Target, a nuclear transport factor 2 family protein from Alphaproteobacteria: MSAGEWLKAYAHCYETLTEESLDSVAALLAEDVRFSDPFSDVTGRDQVVAIFRHMYEAMENPAFEILGSAVGEPACYLKWRMTGRVKSAGRREIEIVGVSEVEFDGAGLVTRHIDHWDAASQVFGLFPVLGSLLRWLGRGFAPGK

Starting minibinder, 63 residues: GKTLKEIVIGADRSILIETVETFDEFVDKIEERRREYNVLDKDMKVEEKDGKTTYTLTLWIEN

This is the structural model for those sequences.
Amino acid sequence: MSAGEWLKAYAHCYETLTEESLDSVAALLAEDVRFSDPFSDVTGRDQVVAIFRHMYEAMENPAFEILGSAVGEPACYLKWRMTGRVKSAGRREIEIVGVSEVEFDGAGLVTRHIDHWDAASQVFGLFPVLGSLLRWLGRGFAPGK
Amino acid sequence: GKTLKEIVIGADRSILIETVETFDEFVDKIEERRREYNVLDKDMKVEEKDGKTTYTLTLWIEN
């Protein structure tokens, strides 16, 4: 299969993601996958699954929509929109638009996944106090940029 | 869409900052700059304002 076909499968996995389907995400990841977003930088398949599980703990009805995709070298790209209701912010609806960089190994497993989205412009205004934001992230502090 | 380009030239490396308004332009710029320069580091920013998405690419490139 080509990188385009791998990317399409990964995108479909995101669009159909449920709390019950997290093993399907894990099956697409290399054992030593590196995952990062504005607040996280982890290594390992289990660590990435834990990030998705936290999403379901922190949000009601989280869902992804893939808005675009592109194949590049060494990375492929997905543009997405994520929606849901944030429990620590009174079930307030959130909408985040971002871009993922995704790298595959020769077997089609994801080895690197980097989410780019701007928290200051898209989410910080939803949290009336810093503590609510930190609970949403599952952390005792907000990382810098 | 609009395009903004800024360059800050240092002794051993430079910073190139580009802002574009479409996903296709954003990917094209990333891929073009990787072919054009030895990219030492990068940052990407995806902002939403008034239903409009803008993408800012910041590259640290080797002189």

The binder's first helix lies across the target strands carrying Ala70 and Tyr77 and the loop between them. Its third strand runs past target Val97, Val99, Glu101, His116 and Asp118. Every structure and outcome here is a computed prediction, not a measurement. Mutations are always in the binder, and each candidate is built on the running best and compared with it.

## Candidate 1

What does I9L/E31Y/M44I do? Loop residue Ile9 has no steady contact, helix residue Glu31 hydrogen-bonds to target Tyr77 and the Glu73 backbone, and strand residue Met44 meets target Glu101 and His116.

Predicted affinity increases greatly, and all three mutations carry forward. Tyr31 lies against target Gly72 and Tyr77 and hydrogen-bonds to the backbone of Gly72 and Ala75. Ile44 keeps the target His116 contact, while Leu9 stays off the interface. A ring with a polar tip plausibly suits this loop, though no mutation is isolated.

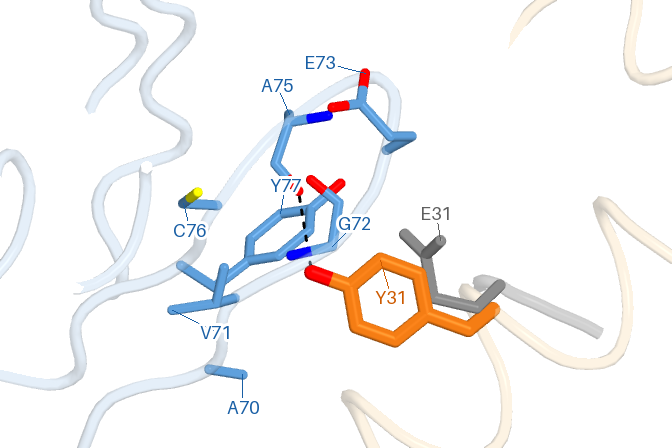
E31Y near target Gly72, Ala75 and Tyr77, with the old side chain gray, the new one orange and target residues blue. Dashes in these pictures mark polar contacts in a single prediction; a bond that most other predictions lack is treated as absent in the text.

## Candidate 2

How does Y31W/I44H/E48T fare? Tyr31 holds the target's Gly72 loop, Ile44 meets target His116, and strand residue Glu48 rests against target Val97 and Gln122.

It ranks far worse, and no reliable binding arrangement emerges. Tryptophan lacks tyrosine's hydroxyl and histidine makes position 44 more polar, but the cause cannot be singled out.

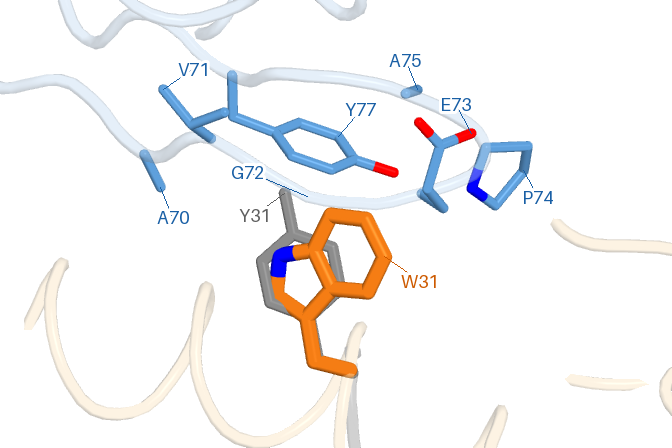
Y31W, overlaid on the earlier design's pose, beside target Gly72, Ala75 and Tyr77.

## Candidate 3

What about V27W/V46Q/E48Y? Helix residue Val27 touches target Ala70 and Tyr77. Val46 touches target Val99 and His116, with backbone hydrogen bonds to Asp118 and Gln122, while Glu48 meets target Val97 and Gln122.

The set is expected to hurt badly. The binder's placement becomes uncertain, perhaps because tryptophan crowds the helix face or glutamine brings a polar group onto a greasy patch.

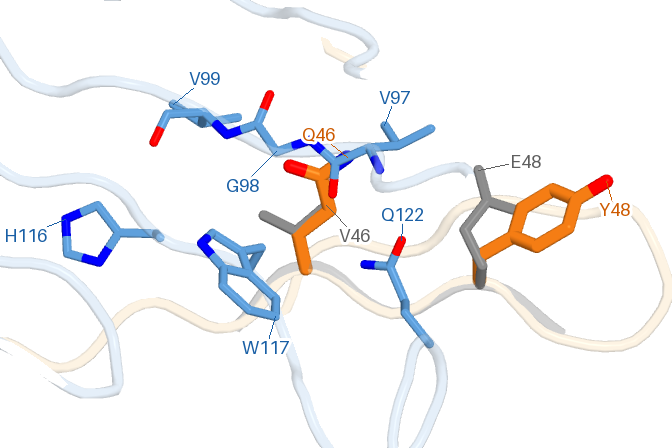
V46Q/E48Y, overlaid on the earlier design's pose, near target Val97, Val99, His116 and Gln122.

## Candidate 4

What happens with E48L alone? Glu48 holds a negative charge against target Val97 and Gln122.

This ranks better and becomes the running best. Leu48 makes a backbone hydrogen bond to target Ser121, and Ile44 gains contact with target Glu101. Since the new bond does not use leucine's side chain, the gain may come from removing a charge beside a nonpolar surface and letting the strand settle.

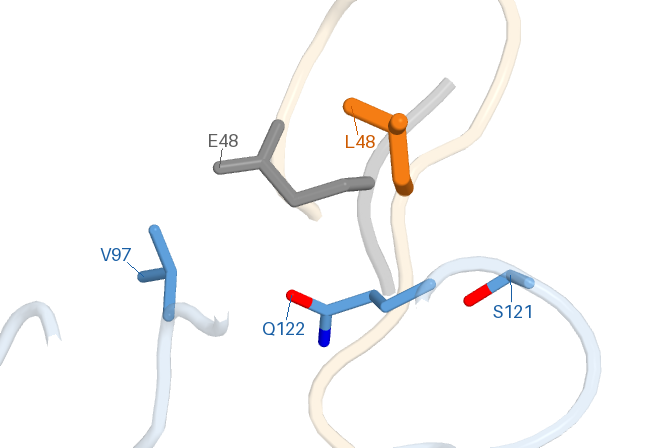
E48L with target Val97, Ser121 and Gln122.

## Candidate 5

Where does F23I/R34Q/L48M lead? In the helix, Phe23 nestles among target Gly68, Ser69, Tyr77, Leu78, Lys79 and Val99, and Arg34 leans on target Pro74. The Leu48 backbone bonds to target Ser121.

Predicted affinity decreases sharply, with no dependable model of the complex. Losing the broad Phe23 ring is a plausible cause, although the other mutations may contribute.

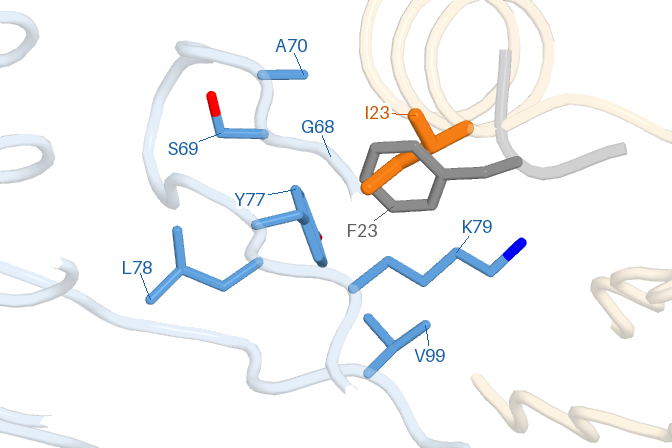
F23I among target Gly68, Ser69, Tyr77, Leu78, Lys79 and Val99.

## Candidate 6

How does the strand respond to I44F/K45E/V46Y? Ile44 contacts target Glu101 and His116, Lys45 grazes target Asp118, and Val46 sits against target Val99 and His116.

The candidate ranks far worse and finds no convincing position on the target. The rings may be too bulky for this stretch, and Glu45 could repel target Asp118.

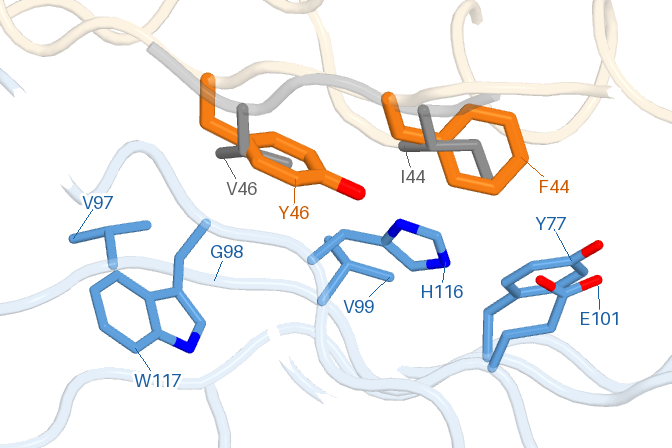
V46Y/I44F near target Tyr77, Val99, Glu101 and His116.

## Candidate 7

What does V46A change? Val46 combines side-chain contact at target Val99 and His116 with backbone hydrogen bonds to Asp118 and Gln122.

It is expected to hurt greatly. Ala46 keeps the backbone bonds but loses the side-chain contacts, and the bond from Leu48 to target Ser121 also disappears. Strand pairing alone therefore seems insufficient without nonpolar bulk here.

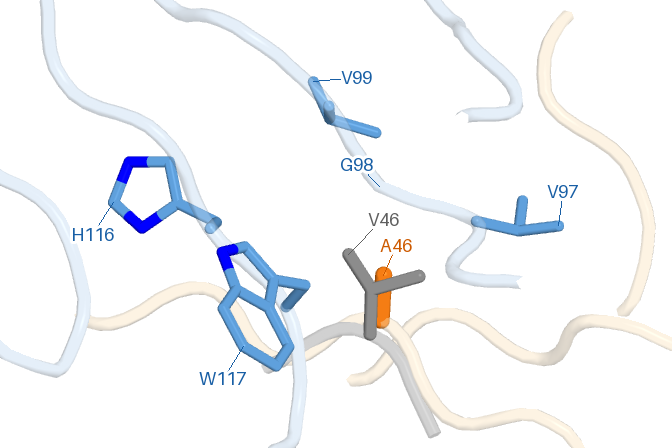
V46A beside target Val97, Gly98, Val99, His116 and Trp117.

## Candidate 8

And F23A? Phe23 spans the target sheet from Gly68 and Ser69 across Tyr77, Leu78 and Lys79 to Val99.

Predicted affinity decreases steeply, and the complex can no longer be modeled with confidence. Because this mutation stands alone, it points to Phe23 as an anchor. Glycine leaves a hollow in a sheet's surface, which a ring can probably fill and a methyl group cannot.

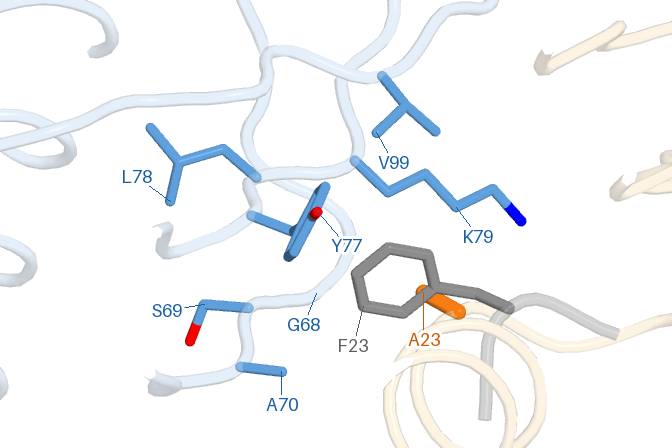
F23A facing target Gly68, Ser69, Tyr77, Lys79 and Val99.

## Candidate 9

What comes of I30W? Helix residue Ile30 rests on target Tyr77.

The mutation ranks worse. Trp30 keeps that contact and adds a hydrogen bond to the same tyrosine, but Val27 loses target Tyr77 and Ile44 loses target Glu101. The larger ring may disturb its neighbors by more than the new bond is worth.

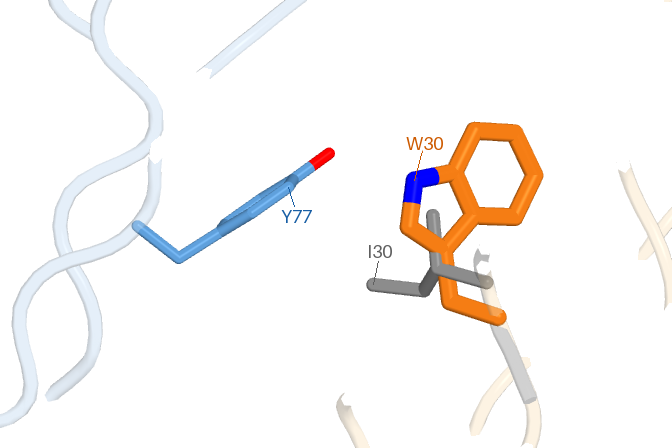
I30W next to target Tyr77.

## Candidate 10

How does Y31L compare? Tyr31 covers target Gly72 and Tyr77 and bonds to the backbone of Gly72 and Ala75.

Leucine is expected to hurt. It only brushes target Val71, Gly72 and Glu73, and Val27 loses contact with target Tyr77. Hydrophobicity alone seems inadequate here: the loop's exposed backbone probably rewards tyrosine's reach and hydroxyl.

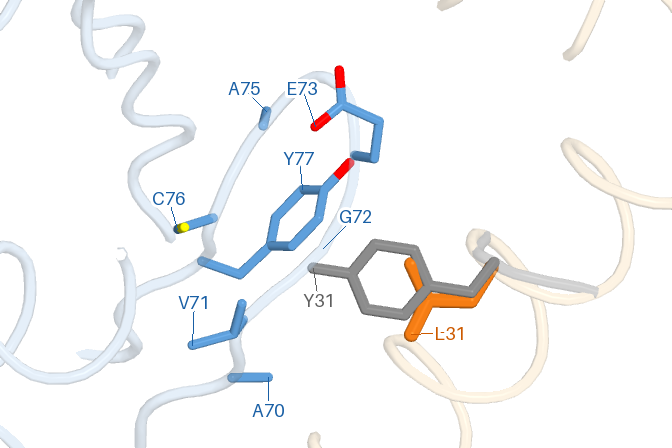
Y31L near target Val71, Gly72, Glu73 and Tyr77.

## Candidate 11

What follows from R34Y? Arg34 leans against target Pro74.

Predicted affinity is essentially unchanged, so Arg34 stays. Tyr34 meets the same proline, and Tyr31 picks up target Val71 and Glu73. Either an arginine's long chain or a ring can apparently cover this edge, so the positive charge seems dispensable.

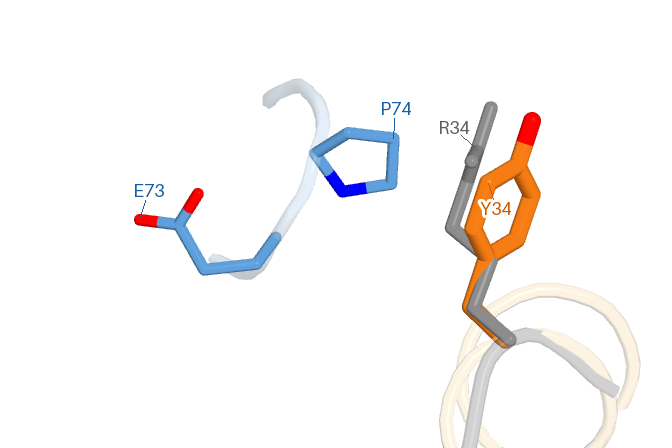
R34Y beside target Glu73 and Pro74.

## Candidate 12

What does V27N/Y31L/R34Q do to the helix face? Val27 contacts target Ala70 and Tyr77, Tyr31 grips the target's Gly72 loop, and Arg34 meets target Pro74.

The combination ranks far worse. Asn27 retains only target Ala70, while Leu31 and Gln34 merely skim the loop. The drop exceeds that of Y31L alone, suggesting an added cost from one or both polar replacements.

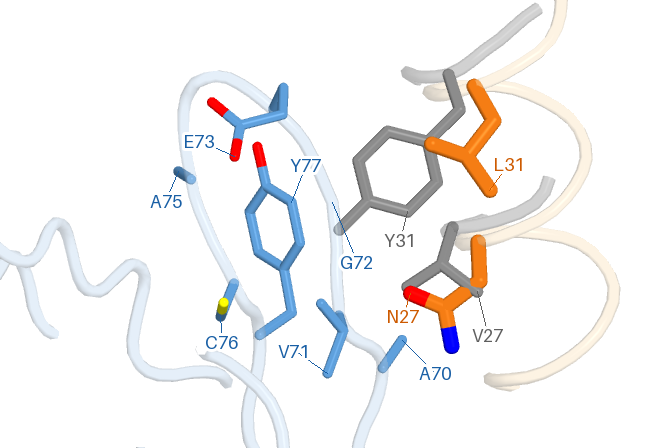
Y31L/V27N near target Ala70, Gly72 and Tyr77.

## Candidate 13

How does Y31E/I44M/K45E turn out? Tyr31 bonds to the backbone of target Gly72 and Ala75, Ile44 touches target Glu101 and His116, and Lys45 lightly contacts target Asp118.

There is a large decrease in predicted affinity. Glu31 recovers its original hydrogen bonds and Met44 reaches target Tyr77, but the ring at 31 is gone and Glu45 sits near the like charge of target Asp118. Both the lost packing and the repulsion could contribute.

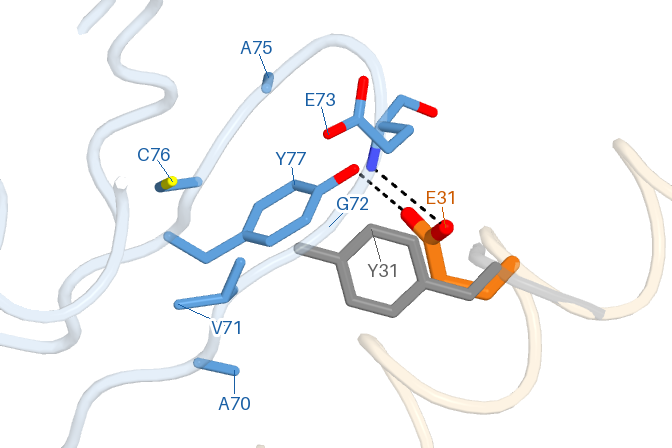
Y31E near target Gly72, Glu73, Ala75 and Tyr77.

## Candidate 14

What is the effect of I44L? Ile44 touches target Glu101 and His116 and makes a backbone hydrogen bond to the latter.

It ranks about the same, and Ile44 is kept. Leu44 preserves both interactions with target His116 but lets go of Glu101. That contact seems minor, and either branched nonpolar side chain appears to serve.

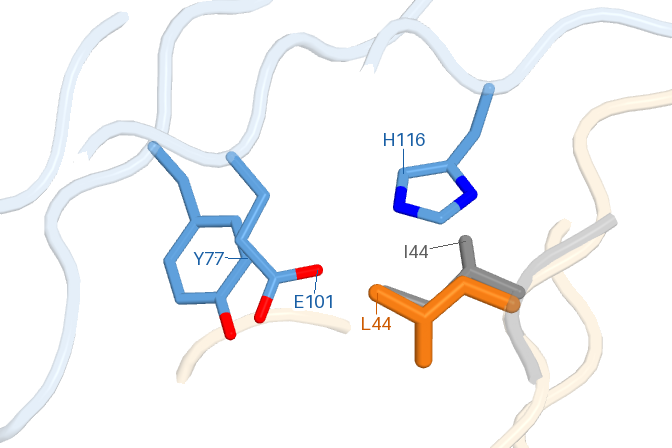
I44L with target Tyr77, Glu101 and His116.

## Candidate 15

What about F23Y/Y31V/K42R? Phe23 sits on the target sheet near Gly68, Tyr31 holds the target's Gly72 loop, and strand residue Lys42 forms a salt bridge with target Glu101.

Together they are expected to hurt severely, and the model gives no trustworthy placement. A hydroxyl may not fit at 23, and valine is probably too short at 31. Arginine preserves the charge, but its own effect is unknown.

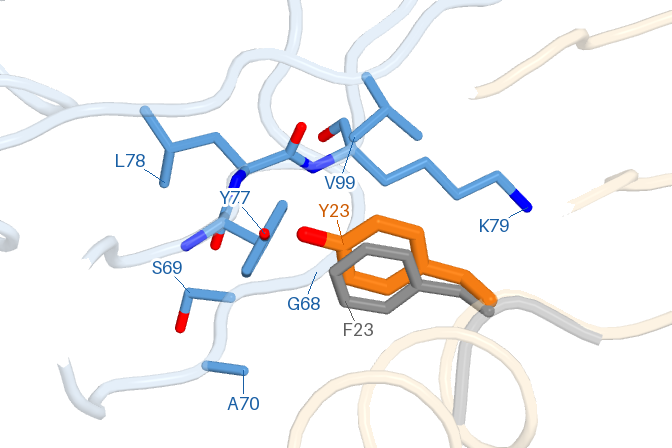
F23Y, overlaid on the earlier design's pose, among target Gly68, Tyr77, Lys79 and Val99.

## Candidate 16

How does V27F perform? Val27 lies against target Ala70 and Tyr77, one helical turn from the binder's Tyr31.

Predicted affinity decreases. Phe27 extends to target Val71 and Gly72, but Tyr31 loses its hydrogen bonds to the Gly72 and Ala75 backbone. The two rings seem to compete for the same space, so the added contact costs a more useful one.

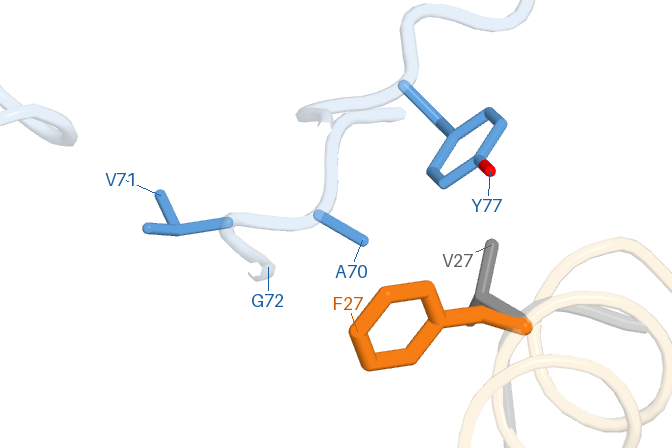
V27F against target Ala70, Val71, Gly72 and Tyr77.

## Candidate 17

What results from Y31K/K42E/E47Q? Tyr31 holds the target's Gly72 loop, Lys42 pairs with target Glu101, and strand residue Glu47 lies near the like charge of target Asp118.

This ranks far worse. Gln47 removes one repulsion, but Glu42 replaces the salt bridge with another, despite bonding to target Tyr77. Lys31 manages only a hydrogen bond to the target's Val71 backbone. The charge reversal and the missing ring probably outweigh any relief.

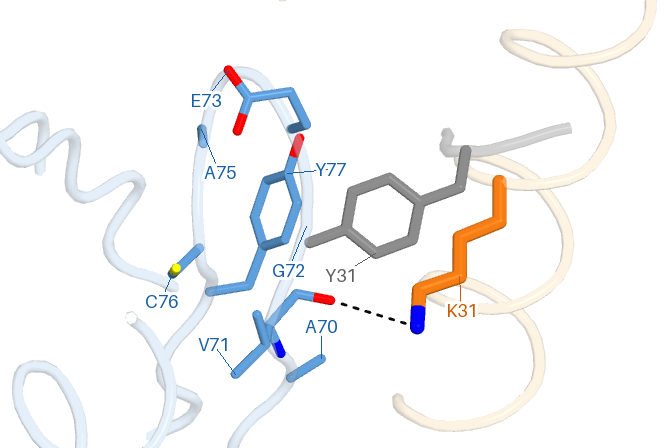
Y31K near target Val71, Gly72, Ala75 and Tyr77.

## Candidate 18

Where does V27A/V46L/L48F land? Val27 touches target Ala70 and Tyr77. Val46 meets target Val99 and His116 and bonds through its backbone to Asp118 and Gln122, while the Leu48 backbone bonds to target Ser121.

Predicted affinity increases, making this the running best. Leu46 gives up the backbone bonds but spreads over target Gly98, Val99, His116 and Trp117. Phe48 covers target Val97 and Gln122, with backbone bonds to Asp118 and Ser121. Ala27 only grazes target Ala70, and Glu47 no longer sits close to target Asp118. Fuller nonpolar coverage along the strand is a likely reason, though the mutations share the credit.

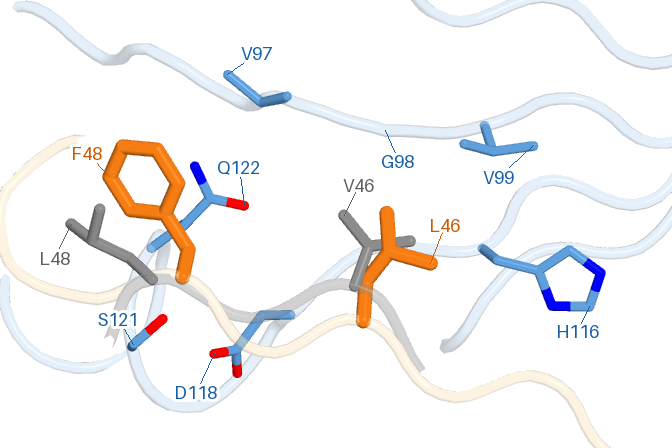
V46L/L48F near target Val97, Val99, His116, Asp118 and Gln122.

## Candidate 19

How does R34E/K42F/F48E fare? Arg34 meets target Pro74, Lys42 pairs with target Glu101, and Phe48 covers target Val97 and Gln122.

It is expected to hurt greatly, leaving the binder without a credible position. Likely causes include losing the salt bridge, adding an acid near the target's acidic Glu73 and Glu101, and returning a charge to position 48.

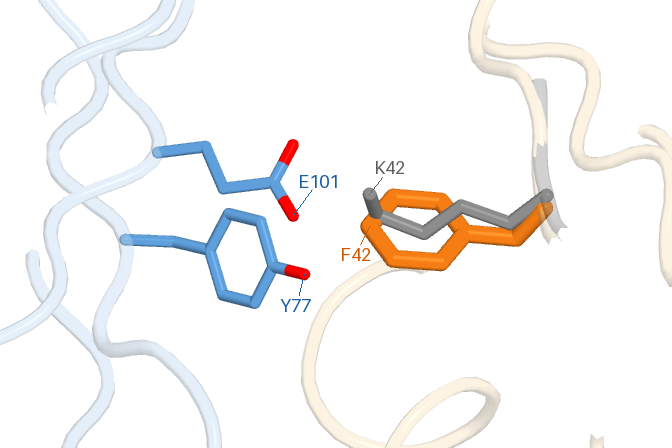
K42F, overlaid on the earlier design's pose, beside target Tyr77 and Glu101.

## What this target wants

The overall best is candidate 18, which carries I9L/V27A/E31Y/M44I/V46L/E48F. It ranks far better than the start, and its interface is modeled with confidence.

Final sequence: GKTLKEIVLGADRSILIETVETFDEFADKIYERRREYNVLDKDIKLEFKDGKTTYTLTLWIEN

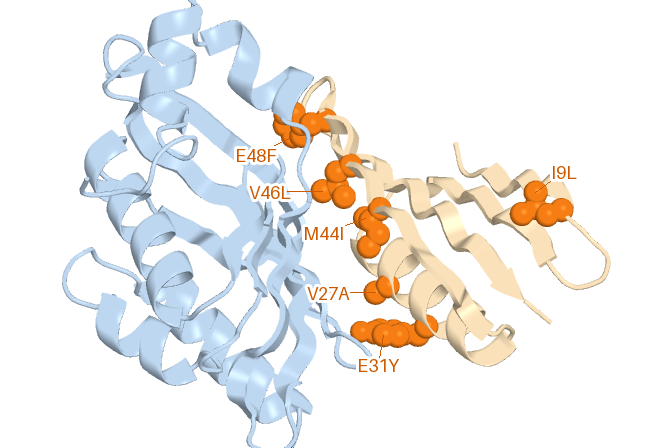
The final complex, with the target pale blue, the binder pale orange and side chains that differ from the start as orange spheres.

On the binder's helix, the predictions favor phenylalanine at 23 to anchor the target sheet, and tyrosine at 31 to cover target Tyr77 and bond to the loop backbone. Between them, they favor a small nonpolar residue at 27 and isoleucine over tryptophan at 30. Position 34 accepts arginine or tyrosine.

On the binder's strand, they favor isoleucine or leucine at 44, valine or leucine at 46, and leucine or phenylalanine at 48, with backbone hydrogen bonds to the target segment from His116 to Gln122. Lys42, paired with target Glu101, appears worth keeping, although it is never changed alone.

The predictions argue against shrinking 23 or 46 to alanine, replacing Tyr31, or crowding 27 and 30 with large rings. Glutamate is disfavored at 48 and, on the weaker evidence of combined mutations, at 42 and 45, where it faces the target's own acids.